# An antibody against a DUF2642 domain protein

An arginine projects from a strand of the target, and acidic loops of the starting antibody gather around it. The target is a DUF2642 domain-containing protein from a Syntrophomonadaceae bacterium, possibly just one domain of it, and the binder is an antibody Fv. All structures and binding outcomes here come from computation, not experiment.

Target: MASGLGIGCRRNFQQLLCSLLNFRVKVLTEGDKEWIRGILTDVNCDFITISGCDICYVPICEIVAICRDFSCAD

Starting design: VH: EVQLVESGGGLVQPGGSLRLSCAASGFTSSNKLMHWVRQAPGKGLEWVASIVTNSGYTSYADSVKGRFTISADTSKNTAYLQMNSLRAEDTAVYYCARGGEPDLGPELLRFFAYWGQGTLVTVSS VL: DIQMTQSPSSLSASVGDRVTITCRASQSIDDDLAWYQQKPGSAPSLLIYSATSLLSGVPSRFSGSRSGTDFTLTISSLQPEDFATYYCQQRDEGNRFTFGQGTKVEIK

The two are predicted to dock like this:
Amino acid sequence: MASGLGIGCRRNFQQLLCSLLNFRVKVLTEGDKEWIRGILTDVNCDFITISGCDICYVPICEIVAICRDFSCAD
Amino acid sequence: EVQLVESGGGLVQPGGSLRLSCAASGFTSSNKLMHWVRQAPGKGLEWVASIVTNSGYTSYADSVKGRFTISADTSKNTAYLQMNSLRAEDTAVYYCARGGEPDLGPELLRFFAYWGQGTLVTVSS
Amino acid sequence: DIQMTQSPSSLSASVGDRVTITCRASQSIDDDLAWYQQKPGSAPSLLIYSATSLLSGVPSRFSGSRSGTDFTLTISSLQPEDFATYYCQQRDEGNRFTFGQGTKVEIK
């Protein structure tokens, strides 16, 4: 089920990213153990911009997961 | 001086069409998310549509979906609202809005920090 | 869809009164809530963002608070220029937005 679903999943994933624009998010990339946190301030064809303490430019192909970042540490 | 200026409002018969414009000037950054909000006479605020200006991703209130089309021309710093098949209940002042400037902090991008003055659309026979 | 219930729909108050306006979300919206003021004939203006943060230039008599899905705008001592209509606003999933019904604050 891998290859055929990959094309449709990528297009849906980019639409999801646009629907998250200006939300507070966290992003995990391949090979990293730390989430990149901030406001999703831009989505283009190749990368996203996460603006927090740092401004990070994250290639879409490197994203393993993106989550809404609720301040749920109580 | 930062400004959002709406134009294109007027009187139109039911079933007619109008195209509204929202021209942005004086901002230090390009806006990525633009919004239209309307307010019928004596009524509250109703969100109408939003666009992610660089990708063209759009969202619409159910009340206008299929009849209204939001678009943007980034080279002119202008968003548009094409309104087709107009009904009496579409009579309202139409505002455009956007988030804050990024240098004031990214949190302000999440909310409607800047509003235009509004343009009146009247749909009546 | 998330529903926003704003109350009261109107209130009468005197200068110097403490005024409280409430919005309730039908489900968790974290801090994705803003408060706007609108005077007759004018566009809305942002007062409070992220539920509790006061926009620069807004008088300190305005404050926002949150308890779960209940959000409150408070004016600690009402001034003549505060007679207006107030709206809460939330963002739903995607780029969909919802305003509360509004609260008209009138002079008593």

Residues are numbered sequentially along each chain, not by an antibody scheme. Each mutant is made from the current lead, the best design so far, and compared with it.

## Around target R24 and T41

What does heavy-chain E107->Y do in CDR-H3?

Result: The predicted effect is negative. E107 forms a salt bridge with target R24, and the mutant has no reliable modelled pose. Tyrosine is neutral and bulkier, so losing the charge pair is a plausible cause.

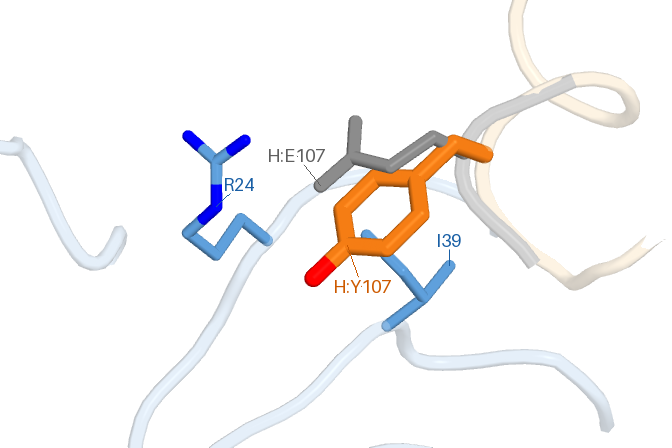
Heavy-chain E107->Y near target R24 and I39, with the old side chain gray, the new one orange and target residues blue. The close-ups each come from a single predicted structure, whose polar contacts are dashed; the discussion ignores those that don't recur across predictions.

How does light-chain D30->I fare in CDR-L1?

Result: The prediction is essentially unchanged, so the lead stays. D30 pairs with target R24 and rests against F70, while isoleucine touches F70 and A73. Nonpolar contact may make up for the missing salt bridge.

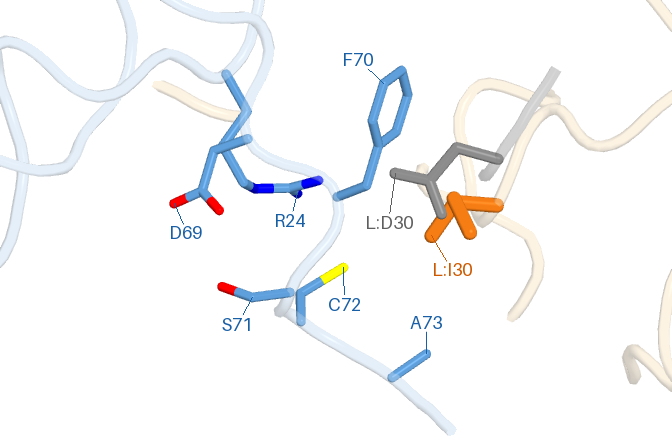
Light-chain D30->I beside target R24, F70 and A73.

What follows from heavy-chain L109->P in CDR-H3?

Result: This mutant is predicted to bind more weakly. L109 lies against target N22 and T41, and its backbone hydrogen-bonds to N22. The model cannot place the mutant with confidence, perhaps because proline restricts the loop and lacks a backbone NH.

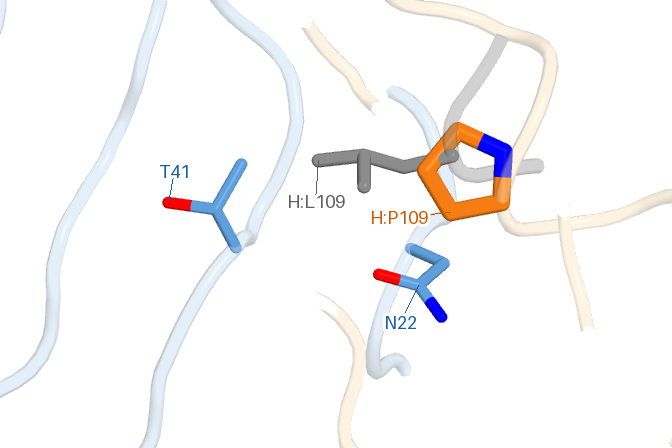
Heavy-chain L109->P with target N22 and T41.

Does heavy-chain K32->R, in CDR-H1, make a difference?

Result: The two designs come out about level, and K32 stays. Lysine only grazes target L21, T41 and D42, whereas arginine leans on L21 and forms a salt bridge with D42. Heavy-chain N54 loses its hydrogen bond to D42, so the changes may cancel.

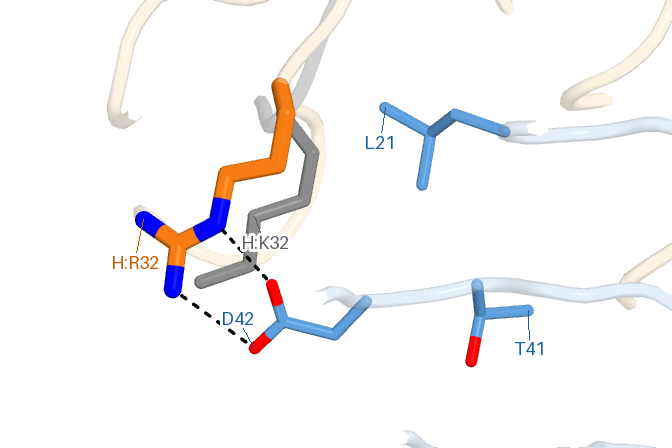
Heavy-chain K32->R near target L21, T41 and D42.

What about light-chain D31->N in CDR-L1?

Result: The mutant is less likely to bind, by the model. D31 has a salt bridge with target R24, and with asparagine the pose is uncertain. The side chains are similar in shape, which points to the lost charge.

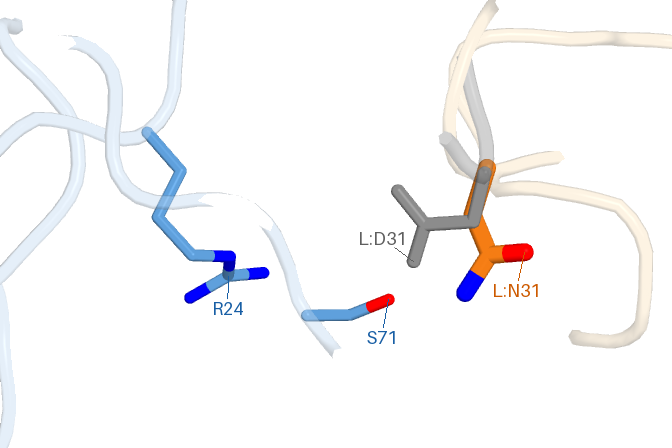
Light-chain D31->N near target R24 and S71.

## The target stretch from C18 to N22

What happens with heavy-chain L33->V in CDR-H1 together with light-chain G94->Y in CDR-L3?

Result: The pair comes out behind in the prediction. L33 brushes target L21 and N22, and G94 lightly touches S19. No dependable pose emerges, and this mutant cannot separate the two edits.

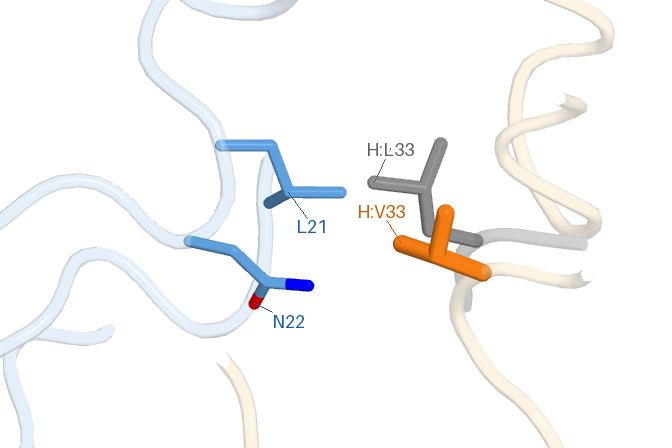
Heavy-chain L33->V, one of the paired edits, with target L21 and N22.

And heavy-chain L33->V alone?

Result: It is expected to be a weaker binder, again without a trustworthy pose. Valine is thus unfavorable by itself, while the effect of light-chain G94->Y remains unknown. Leucine's faint contacts with target L21 and N22 hardly explain this, though it may help shape the antibody's loops.

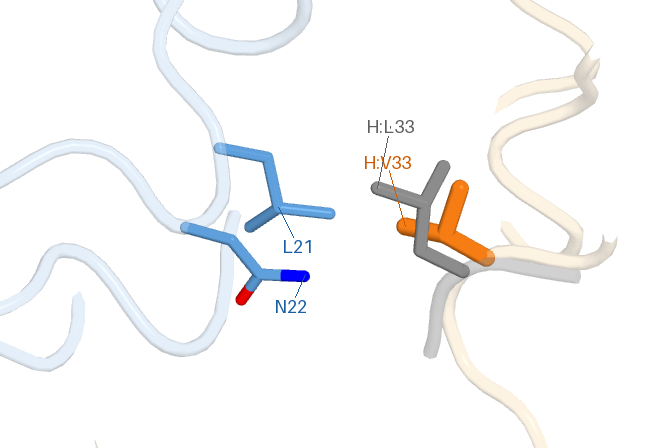
Heavy-chain L33->V alone, beside target L21 and N22.

How does light-chain N95->Q play out in CDR-L3?

Result: The mutant is predicted to bind more tightly and becomes the current lead. Asparagine scarcely reaches target C18, S19 and L21, but glutamine hydrogen-bonds to their backbone. One extra methylene seems to bring the amide into range. Heavy-chain R110 and light-chain R91 also gain hydrogen bonds to the backbone of target N22.

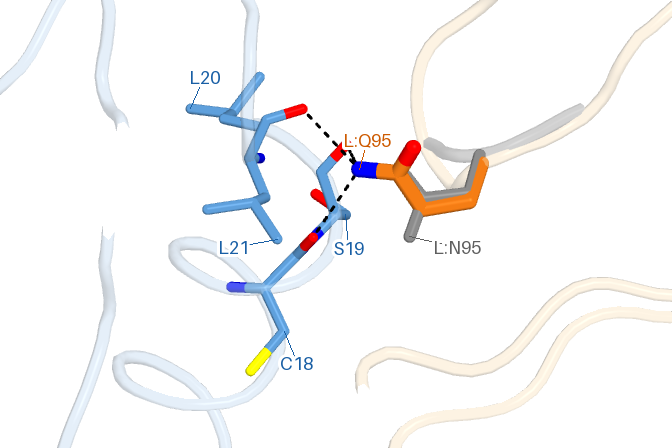
Light-chain N95->Q along target C18, S19, L20 and L21.

What comes of heavy-chain R110->F in CDR-H3?

Result: The predicted effect is strongly negative. R110 lies against target N22 and hydrogen-bonds to its backbone, though it also sits near the like-charged R24. Phenylalanine removes that charge, yet the model finds no convincing pose. Arginine's flexible reach and polar tip probably outweigh any repulsion.

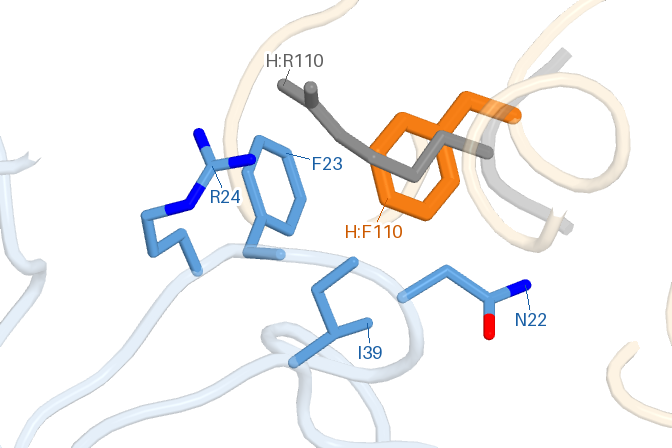
Heavy-chain R110->F among target N22, F23, R24 and I39.

Where do heavy-chain R110->I and light-chain Q95->P together leave the design?

Result: It falls far behind in the prediction, and its pose is unresolved. Neither new side chain can form the hydrogen bonds of the old ones, from R110 to the backbone of target N22 and from Q95 to that of C18, S19 and L21. Either edit, or both, could be responsible.

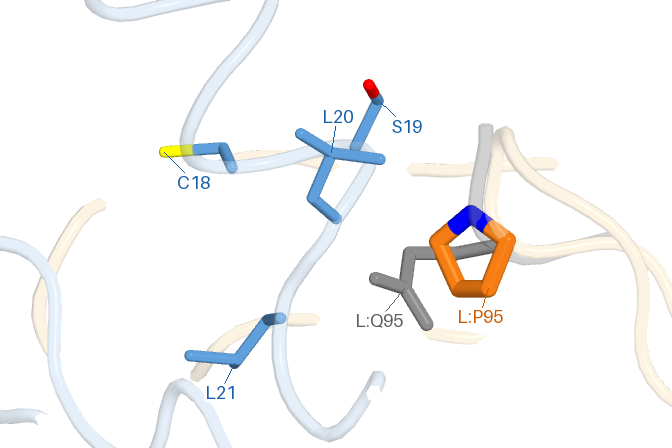
Light-chain Q95->P, one of the paired edits, with target C18, S19, L20 and L21.

## The target's helix and F70 loop

What is the effect of heavy-chain Y57->F in CDR-H2 combined with heavy-chain L109->V?

Result: Predicted binding holds about steady, and neither edit is kept. F57 covers target Q15, C18 and S19 as tyrosine does, suggesting the hydroxyl is dispensable. V109 keeps the backbone hydrogen bond to target N22, and its side chain shifts contact from T41 to N22. Heavy-chain N31 gains a hydrogen bond to N22 while heavy-chain R110 loses one, so opposing effects may be hidden.

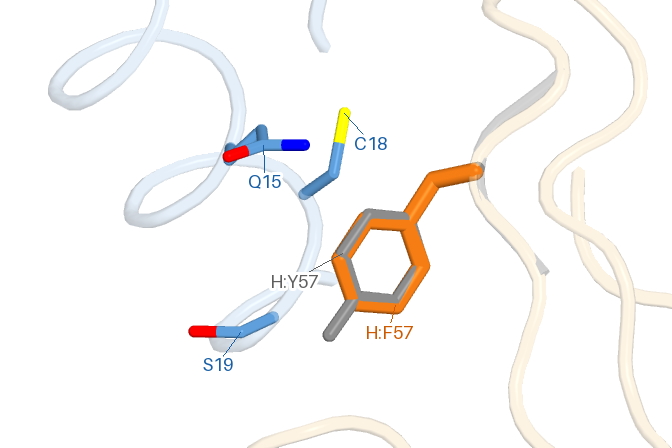
Heavy-chain Y57->F, one of the paired edits, against target Q15, C18 and S19.

How does light-chain D30->W compare?

Result: The model expects a stronger binder, which takes over as the current lead. In the outgoing lead, D30 pairs with target R24, touches F70 and hydrogen-bonds to S71. Tryptophan keeps only the F70 contact, while light-chain D31 and framework residue R66 gain contacts with target A73. Since isoleucine merely matches aspartate, a broad aromatic face may suit F70 better than a small nonpolar group.

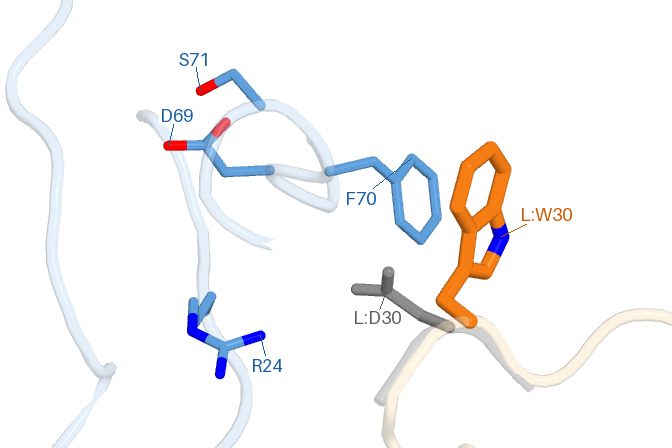
Light-chain D30->W near target R24, F70 and S71.

What does heavy-chain Y57->V bring?

Result: Binding is predicted to be much weaker. Tyrosine spans Q15, C18 and S19 on the target's helix, but valine reaches only C18. Together with the tolerated phenylalanine, this suggests that the position needs a ring's breadth.

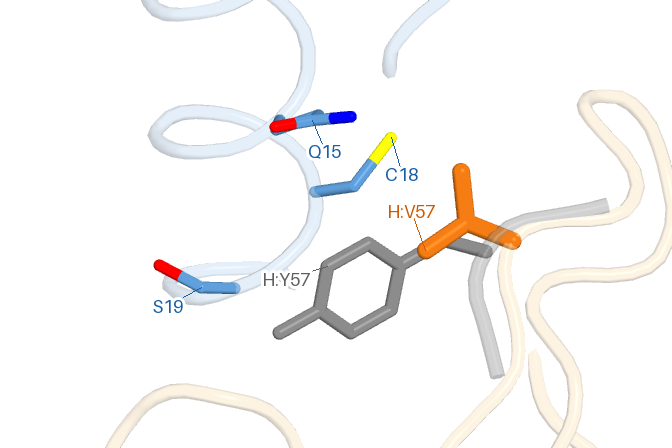
Heavy-chain Y57->V facing target Q15, C18 and S19.

What if heavy-chain E107->W accompanies light-chain W30->V?

Result: This mutant is far less likely to bind, by the model, and cannot be placed reliably. It gives up both the salt bridge from E107 to target R24 and the ring of W30 against target F70. Both losses fit earlier outcomes, but their shares are unknown.

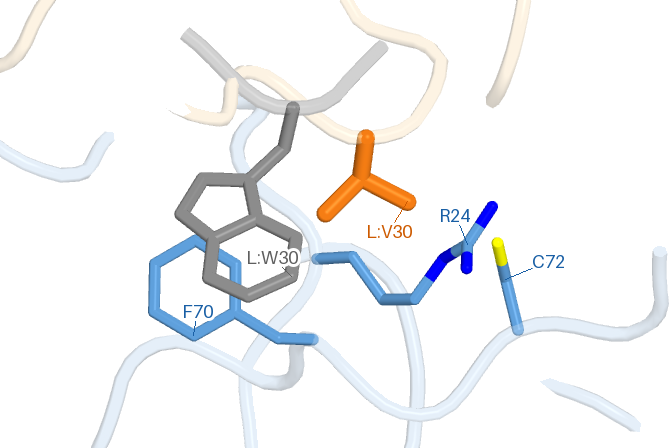
Light-chain W30->V, one of the paired edits, near target R24, F70 and C72.

## Target N22 and F23

What does light-chain R91->W do in CDR-L3?

Result: It trails the current lead in the prediction. Tryptophan retains arginine's contacts with target N22 and F23 but drops the hydrogen bond to the L21 backbone. Light-chain D31 also loses its salt bridge with target R24, and light-chain D32 its contact with F23. The bulky ring may be displacing its neighbors.

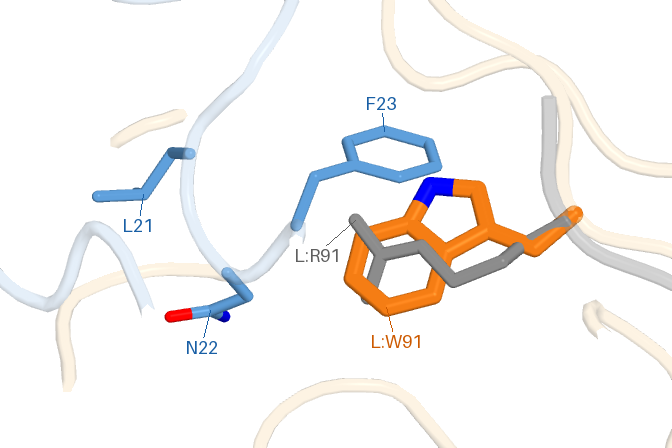
Light-chain R91->W beside target L21, N22 and F23.

How do heavy-chain L109->F and light-chain R91->V fare together?

Result: The pair comes out ahead in the prediction and becomes the current lead. F109 preserves leucine's contacts with target N22 and T41, including the backbone hydrogen bond, while V91 touches only F23. Heavy-chain N31 gains a hydrogen bond to target N22, heavy-chain L33 settles against L21 and N22, and heavy-chain R110 no longer sits close to R24. Heavy-chain K32, however, loses a salt bridge with target D42. The loops may fit better overall, but neither edit can be credited alone.

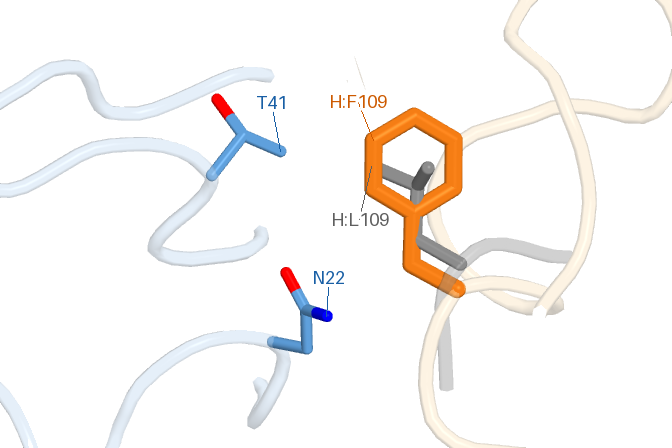
Heavy-chain L109->F, one of the paired edits, with target N22 and T41.

## The whole interface

This last mutant is the best overall, carrying heavy-chain L109->F and light-chain D30->W, R91->V and N95->Q. It is predicted to bind far more tightly than the starting design, with a confidently modelled interface.

Final design: VH: EVQLVESGGGLVQPGGSLRLSCAASGFTSSNKLMHWVRQAPGKGLEWVASIVTNSGYTSYADSVKGRFTISADTSKNTAYLQMNSLRAEDTAVYYCARGGEPDLGPELFRFFAYWGQGTLVTVSS VL: DIQMTQSPSSLSASVGDRVTITCRASQSIWDDLAWYQQKPGSAPSLLIYSATSLLSGVPSRFSGSRSGTDFTLTISSLQPEDFATYYCQQVDEGQRFTFGQGTKVEIK

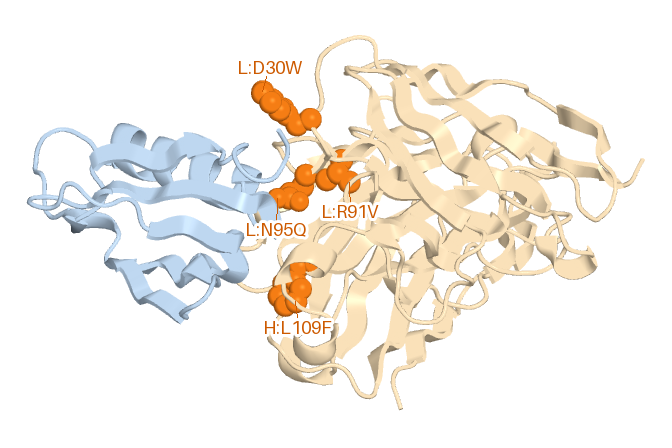
The final complex, with the target pale blue, the binder pale orange and side chains that differ from the start as orange spheres.

The predictions favor polar groups that meet the target's backbone from C18 to N22, notably glutamine at light-chain 95. They also favor arginine at heavy-chain 110, against target N22 and F23, and glutamate at heavy-chain 107, opposite target R24. Aspartate is preferred to asparagine at light-chain 31, although its salt bridge is absent from the final model.

On the flanks, the model prefers aromatic rings: heavy-chain 57 on the target's helix and tryptophan at light-chain 30 on target F70. Near target N22 and F23, it favors phenylalanine at heavy-chain 109 paired with valine at light-chain 91.

The predictions argue against aromatic replacements at heavy-chain 107 or 110, proline at heavy-chain 109, valine at heavy-chain 33 or 57, and tryptophan at light-chain 91.